# Questions at the lysine-rimmed face of YieP

The target is the HTH gntR-type domain of YieP, a transcriptional regulator from Escherichia coli. Domains of this family bind DNA. The binder is a nanobody, numbered here sequentially along its chain.

The site poses a mixed problem. Greasy residues L3, V6 and F36 sit among charged ones: K1, K10 and R14 are positive, E19 and E34 negative. A binder has to cover the grease and also answer the charges. The starting design tries this with L33 from CDR1, R54 and N58 from CDR2, and L98, I100, Y106 and E108 from CDR3.

Every structure and every outcome below comes from computation, not from an experiment, and whether any of these designs really binds is unknown. Each variant is compared with the reference, the best design so far.

Target sequence: KNLSYVLAEKLAQRILKGEYEPGTILPGEIELGEQFGVSRTAVREAVKTLTAKGMVLPRPRIGTRVMPQ

Starting design: QVQLQESGGGLVQAGGSLRLSCAASGSIFGRNLMGWYRQAPGKQRELVAAINSRGVPNYANSVKGRFTISRDNAANTVYLQMNSLKPEDTAVYYCNVLDIEDDDDYEEYWGQGTQVTVSS

Computed backbone of the complex, before any changes:
């Protein structure tokens, strides 16, 4: 059981609820790790899961963009 | 094994205030995320606010500026001060604790819920 999946579910719910508007940038790895009390590795893996689902698009030096649902 | 006990819910008129409390019993690791979710009839459960063990809070957009989350680490208790309440805040409020030793050793706990009803 991996904490990254719990975090991915929580972030997915926030995206679906509109807490993160499509086209905006998610908080960074450091900020998300602080907010959820989890390692940066867990955040990175959660973002990979959301990327695979098409919910976000990570861009180097820009950040992770929330995609339209 | 952790048990969560919510208190402080009730009926209040719009514009009023309530303070929710949630005490966690049992052994808790030093790293954890405590918070509150709510669910209104016919809606999905949603985050209201969460606060990590270092005291860093985060809030849903709908409650920012009106609700304040805080915690007492010595008592393993999280609080939600709800001011300027609106009928839209009516829901069952659930305490949530994500208790973390590491990425592979964690537990998530939920309280039974406490009803908050805001009348117009």
């Amino acid at each position: 059981k991996n904490l990254s999946y719990v975090l991915a579910e929580k972030l997915a719910q926030r995206i679906l609820k509109g807490e993160y508007e499509p086209g905006t940038i998610l908080p960074g790895e450091i900020e998300l790790g602080e907010q959820f009390g989890v390692s940066r590795t867990a955040v990175r893996e959660a973002v990979k899961t959301l990327t695979a689902k098409g919910m976000v698009l990570p861009r180097p030096r820009i950040g992770t963009r929330v995609m339209p649902q | 094994q952790v048990q969560l006990q919510e208190s402080g819910g009730g009926l209040v008129q719009a514009g009023g205030s309530l303070r929710l409390s949630c005490a966690a019993s049992g052994s808790i690791f030093g790293r954890n995320l405590m918070g509150w979710y709510r669910q209104a009839p016919g809606k999905q459960r949603e985050l209201v606010a969460a606060i990590n063990s270092r005291g860093v809070p985060n809030y849903a957009n709908s409650v920012k500026g009106r609700f304040t989350i805080s915690r007492d680490n010595a008592a393993n208790t999280v609080y939600l001060q709800m001011n300027s309440l609106k009928p839209e805040d009516t829901a069952v409020y659930y305490c949530n604790v994500l208790d973390i030793e590491d990425d592979d050793d964690y537990e998530e706990y939920w309280g039974q819920g406490t009803q908050v009803t805001v009348s117009s």

## 1. L33Y and Y106H

Q: In the reference, L33 in CDR1 lies against the target's F36, and Y106 in CDR3 covers K1, N2, L3 and V6. Suppose the mutations L33Y and Y106H are present. Is this binder predicted to be a poorer one?

A: Yes, a poorer one, so the reference stays. The model settles on no reliable placement for this variant, so its new contacts can't be read. Histidine is smaller and more polar than tyrosine, and perhaps covers the greasy patch less well, but L33Y may matter too.

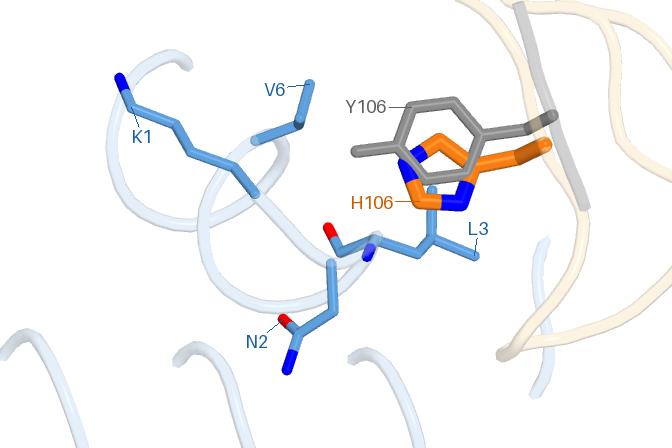
Close-up of Y106H, with the old side chain in gray, the new one in orange and target residues K1, N2, L3 and V6 in blue. Throughout, dashed lines are the polar contacts of just the one model drawn; some don't hold up in repeat predictions, and the text doesn't count them.

## 2. L98I and Y106F

Q: L98 in CDR3 leans on the target's L3, beside the patch that Y106 covers. Is the variant with L98I and Y106F predicted to be a stronger binder than the reference?

A: No, much weaker, and the reference is unchanged. Again the pose is unreliable. Phenylalanine keeps tyrosine's ring but loses its hydroxyl, which may count here; the leucine-to-isoleucine swap could equally be at fault.

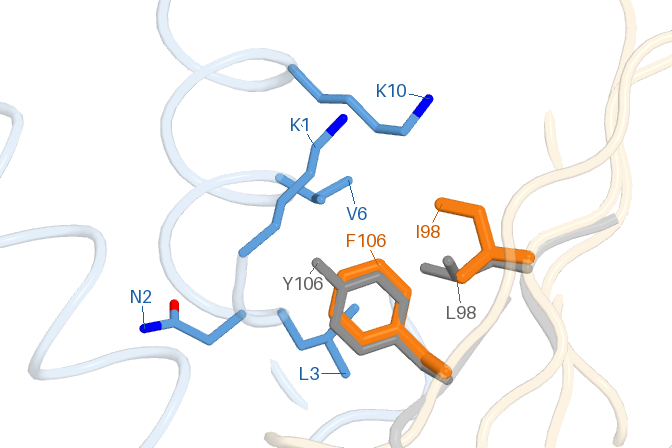
Close-up of Y106F and L98I, with target residues K1, N2, L3, V6 and K10.

## 3. R54S, D99L and Y106F

Q: R54 in CDR2 forms a salt bridge with the target's E34. D99 in CDR3 has no steady contact, and Y106 sits over K1, N2, L3 and V6. Are R54S, D99L and Y106F together predicted to strengthen or weaken binding?

A: Predicted to weaken it, by a wide margin, so none is carried forward. The new contacts can't be trusted. Serine has no charge to pair with E34, which is one possible cost, but three mutations arrive at once and nothing separates them.

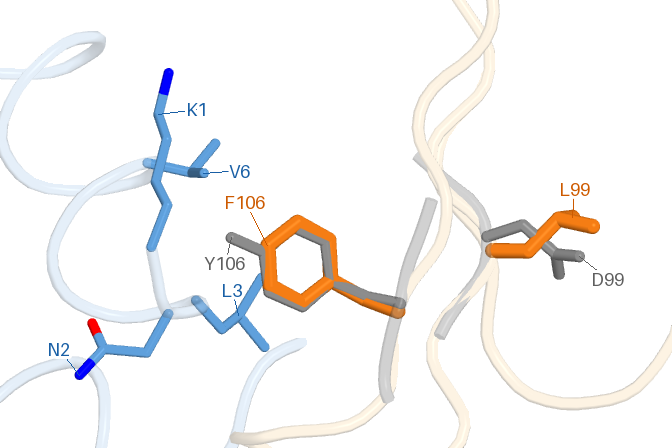
Close-up of Y106F and D99L, with target residues K1, N2, L3 and V6.

## 4. N52A and D103N

Q: The side chain of N52 in CDR2 hydrogen-bonds to the backbone of the target's E34. D103 in CDR3 shares a backbone-to-backbone hydrogen bond with L3 and another bond with S39. Suppose N52A and D103N are present. Is the binder predicted to be poorer?

A: No, a better one, and both mutations enter the reference. Yet the visible contacts shrink: A52 only grazes E34 to G37, N103 holds nothing steadily, and R54 loses its salt bridge with E34. D104 now rests against L3, but that hardly accounts for the gain. The contacts don't explain this result.

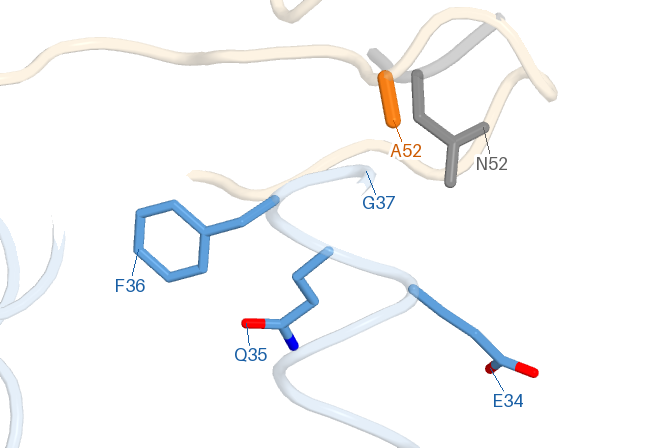
Close-up of N52A, with target residues E34, Q35, F36 and G37.

## 5. Y59P and Y106W

Q: In the new reference, Y59 in CDR2 only grazes the target's E19. Y106 covers K1, N2, L3 and V6, and its backbone hydrogen-bonds to K1. Is the variant with Y59P and Y106W predicted to be a stronger binder than the reference?

A: Yes, stronger, and both mutations are kept. P59 touches nothing steadily. W106 keeps the backbone bond to K1 and still covers K1, L3 and V6, though not N2. A large aromatic ring probably suits this patch, but the share owed to Y59P is unknown.

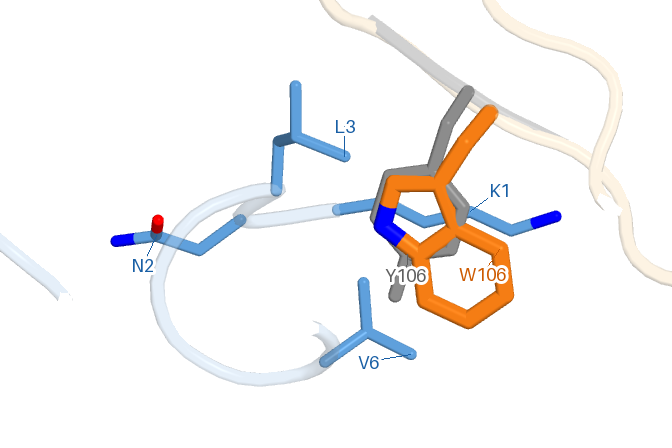
Close-up of Y106W, with target residues K1, N2, L3 and V6.

## 6. L33F and E107A

Q: L33 still lies against the target's F36, and E107 in CDR3 forms a salt bridge with K1. Are L33F and E107A predicted to strengthen or weaken binding?

A: Predicted to weaken it greatly, so the reference stands. No dependable pose emerges. Alanine can't pair with the positive charge of K1, a likely loss, though the bulkier F33 may also contribute.

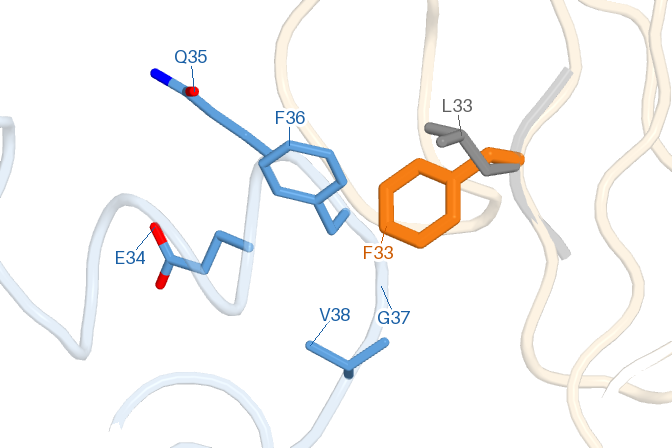
Close-up of L33F, laid onto the earlier design's pose, with target residues E34, Q35, F36, G37 and V38.

## 7. I100V, N103D and W106Y

Q: I100 in CDR3 rests against the target's L3, N103 has no steady contact, and W106 covers K1, L3 and V6 with a backbone bond to K1. Suppose I100V, N103D and W106Y are present. Is the binder predicted to be poorer?

A: Yes, a poorer one, and the reference is kept. This is despite a fuller list of contacts: D103 bonds to S39, Y106 reaches N2 as well, R31 bonds to the backbone of G37, N96 bonds to K10, and L98 meets L3. V100 stays on L3, while D104 leaves it. Valine is slightly smaller than isoleucine, which might cost some fit, but the contacts don't show why the variant loses.

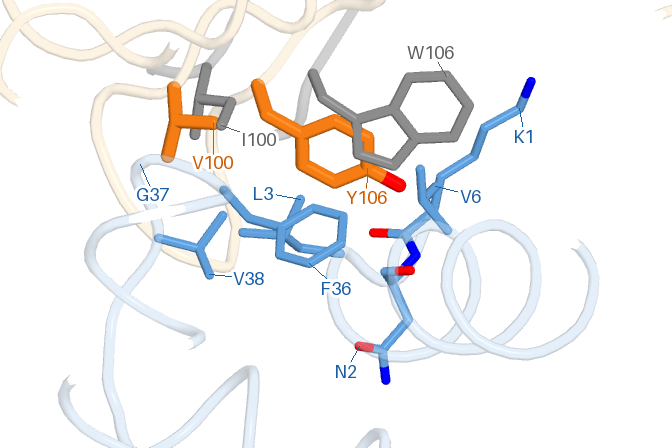
Close-up of W106Y and I100V, with target residues K1, N2, L3, V6, F36, G37 and V38.

## 8. I100V, D102S and W106Y

Q: The reference is the same, with I100 on the target's L3 and W106 over K1, L3 and V6. D102 in CDR3 touches nothing steadily. Is the variant with I100V, D102S and W106Y predicted to be a stronger binder?

A: No, weaker, so nothing is carried forward. V100 stays on L3, S102 remains without a contact, and Y106 regains N2 while keeping its backbone bond to K1. L98 gains V6, but N61 loses a side-chain hydrogen bond to the backbone of E19. That lost bond may be part of the cost.

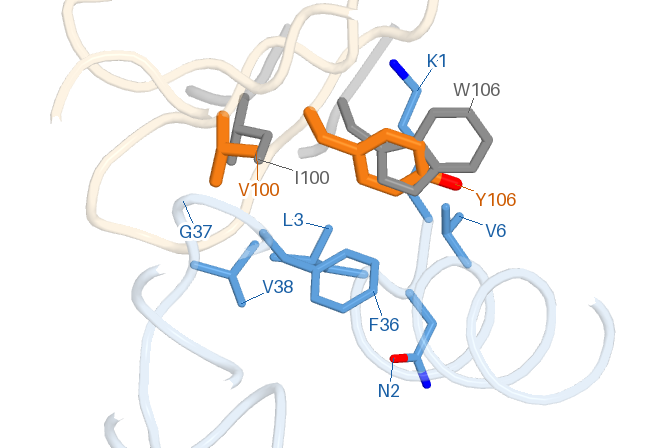
Close-up of W106Y and I100V, with target residues K1, N2, L3, V6, F36, G37 and V38.

## 9. E101I, N103D and W106Y

Q: E101 in CDR3 and N103 both lack steady contacts, and W106 covers the target's K1, L3 and V6. Are E101I, N103D and W106Y predicted to strengthen or weaken binding?

A: Predicted to strengthen it, and all three enter the reference. I101 still touches nothing steadily, D103 grazes L3, S39 and A42, and Y106 covers K1, N2, L3 and V6. D104 leaves L3, but L98 now meets V6 and K10, and I100 reaches V38. This wider greasy contact may explain the gain, though no single mutation can claim it.

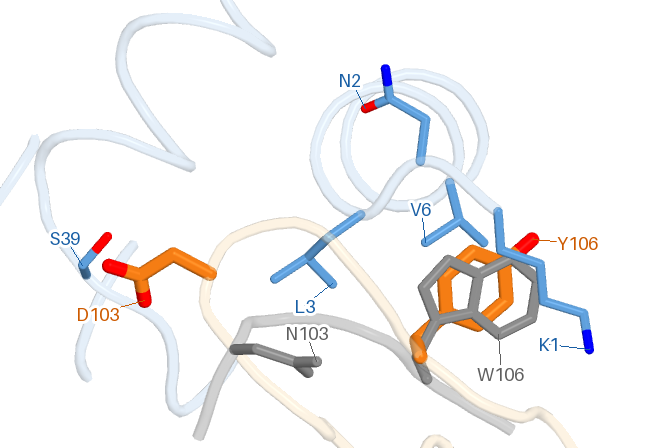
Close-up of W106Y and N103D, with target residues K1, N2, L3, V6 and S39.

## 10. N58K, N96Y and E107Q

Q: N58 in CDR2 lies against the target's Q35 and hydrogen-bonds to it. N96 in CDR3 skims K10, and E107 both touches K1 and forms a salt bridge with it. Suppose N58K, N96Y and E107Q are present. Is the binder predicted to be poorer?

A: Yes, far poorer, so the reference stays. K58 still touches Q35 but loses the bond. Y96 gains contact and a hydrogen bond with K10, and D103 gains a backbone pairing with L3. Against that, Q107 has no steady contact, L47 leaves R14, and L98 leaves V6 and K10. Uncharged glutamine can't form a salt bridge with K1, a probable part of the loss.

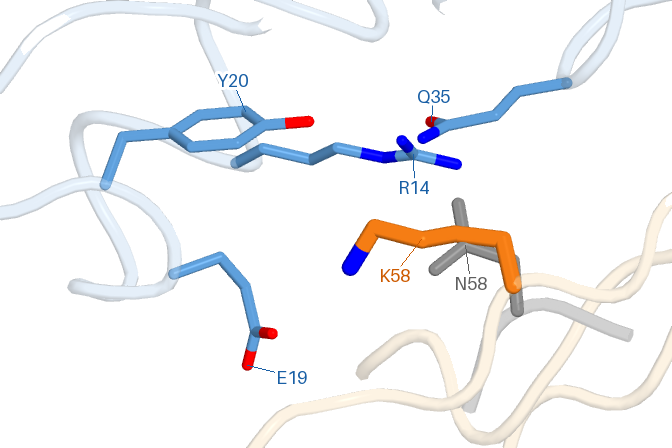
Close-up of N58K, with target residues R14, E19, Y20 and Q35.

## 11. I100L and Y106R

Q: I100 touches the target's L3 and V38, and Y106 covers K1, N2, L3 and V6. Is the variant with I100L and Y106R predicted to be a stronger binder than the reference?

A: No, far weaker, and neither mutation is kept. The pose is too uncertain to read. Arginine would bring a positive charge close to positive K1, a plausible clash of charges, but I100L isn't cleared.

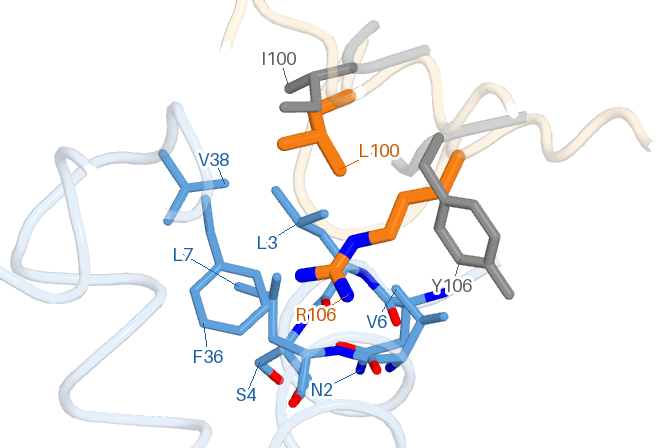
Close-up of Y106R and I100L, laid onto the earlier design's pose, with target residues N2, L3, S4, V6, L7, F36 and V38.

## 12. N96L and D104T

Q: N96 skims the target's K10, while D104 in CDR3 pairs backbone to backbone with L3. Are N96L and D104T predicted to strengthen or weaken binding?

A: Predicted to weaken it severely, so the reference holds. Both positions look much as before: L96 skims K10 and T104 keeps the backbone pairing. The changes lie elsewhere, where Q44 loses its hydrogen bond to K17 and L98 leaves V6 and K10. Losing that greasy contact may be part of the cause.

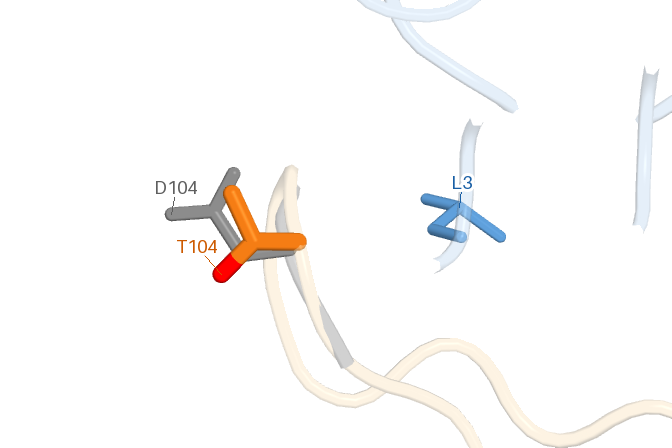
Close-up of D104T, with target residue L3.

## 13. Y106F and E107Y

Q: Y106 covers the target's K1, N2, L3 and V6, and E107 holds K1 by contact and salt bridge. Suppose Y106F and E107Y are present. Is the binder predicted to be poorer?

A: Yes, far poorer, and the reference is unchanged. No trustworthy pose is available. Tyrosine lacks the negative charge that pairs with K1, a likely cost, though Y106F comes with it.

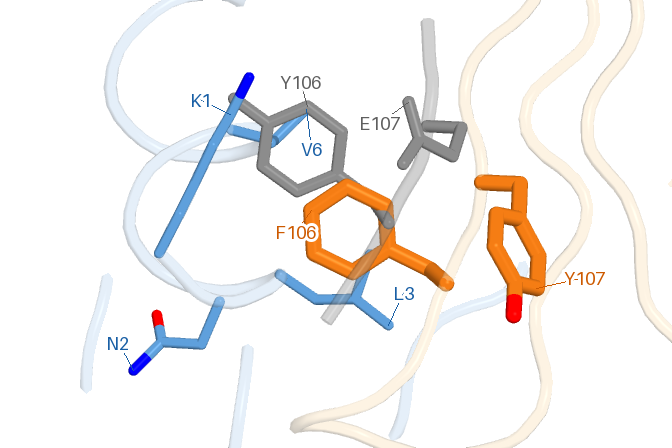
Close-up of Y106F and E107Y, with target residues K1, N2, L3 and V6.

## 14. L98R and I100F

Q: L98 touches the target's V6 and K10, and I100 touches L3 and V38. Is the variant with L98R and I100F predicted to be a stronger binder than the reference?

A: No, far weaker, so both are dropped. The new contacts can't be relied on. Arginine puts a positive charge where leucine met K10, which probably repels, while I100F may add its own trouble.

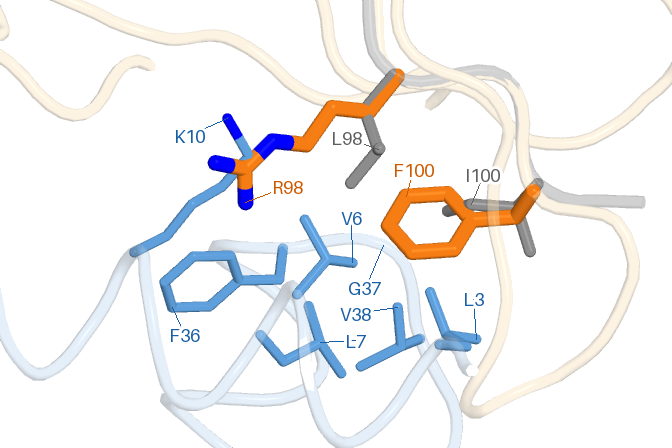
Close-up of I100F and L98R, laid onto the earlier design's pose, with target residues L3, V6, L7, K10, F36, G37 and V38.

## 15. L33F and I100V

Q: L33 rests against the target's F36, and I100 against L3 and V38. Are L33F and I100V predicted to strengthen or weaken binding?

A: Predicted to weaken it by a large margin, so the reference stays. F33 touches K10 as well as F36, but V100 keeps only L3, and E107 loses its packing against K1. Smaller valine may simply not fill the space by V38.

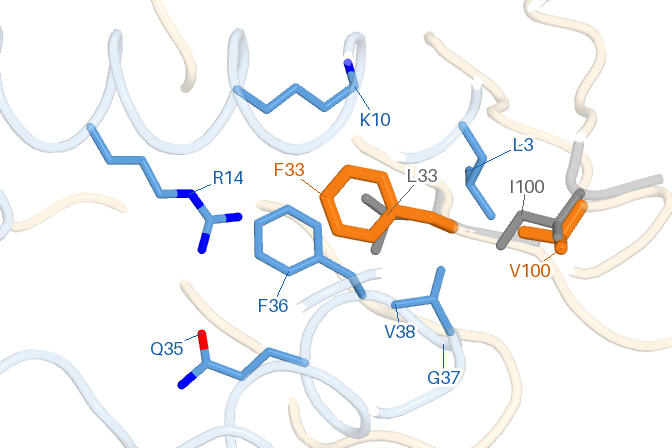
Close-up of I100V and L33F, with target residues L3, K10, R14, Q35, F36, G37 and V38.

## 16. I100L and D105L

Q: I100 touches the target's L3 and V38, and D105 in CDR3 skims K1 and L3. Suppose I100L and D105L are present. Is the binder predicted to be poorer?

A: Yes, far poorer, and the reference stands. L100 keeps L3 but loses V38, L105 still only skims K1 and L3, and E107 no longer packs against K1. D105L removes a negative charge near K1, which may hurt.

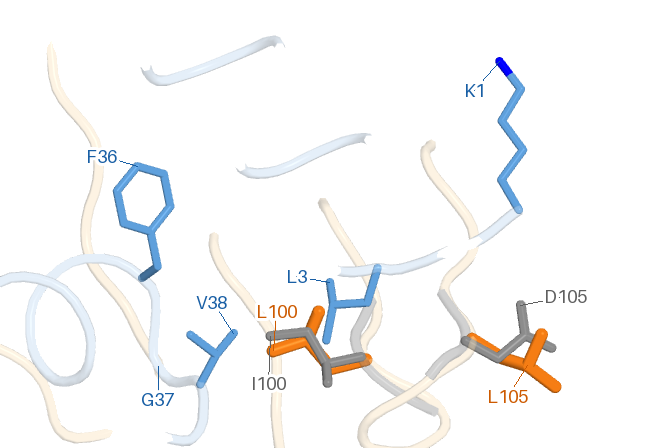
Close-up of I100L and D105L, with target residues K1, L3, F36, G37 and V38.

## The best design

Q: Which design ends up as the best?

A: The variant from question 9, predicted to bind far better than the start. It differs from the start by N52A, Y59P and E101I; positions 103 and 106 are back to their original D and Y.

Final design: QVQLQESGGGLVQAGGSLRLSCAASGSIFGRNLMGWYRQAPGKQRELVAAIASRGVPNPANSVKGRFTISRDNAANTVYLQMNSLKPEDTAVYYCNVLDIIDDDDYEEYWGQGTQVTVSS

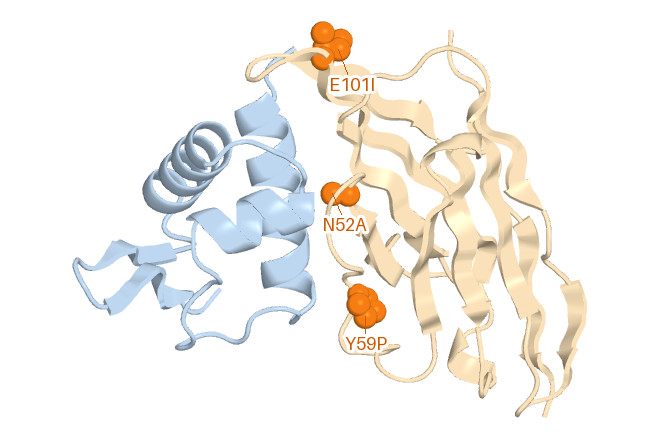
The whole final complex, with the target in pale blue, the binder in pale orange and the side chains that differ from the start as orange spheres.

## What does this target want from a binder?

Q: Which positions carry the interface, and what should each hold?

A: Every variant combines mutations, so these lessons are what the predictions favor, not proofs. Position 106 wants a large aromatic with some polar character, tyrosine or tryptophan, over K1, L3 and V6; variants with phenylalanine, histidine or arginine there all lose. Position 107 wants glutamate for K1, since alanine, glutamine and tyrosine all come with large losses. E108 pairs with K10 but is never varied.

Leucine at 33 and 98 and isoleucine at 100 cover F36, V6, L3 and V38. Even close greasy replacements there appear only in losing variants.

Q: What should be avoided?

A: Extra positive charge facing K1 or K10, and loss of the negative charges that answer them. Contact counting also misleads: N52A and D103N give up several polar contacts, and R54 its salt bridge with E34, yet that variant is predicted to improve.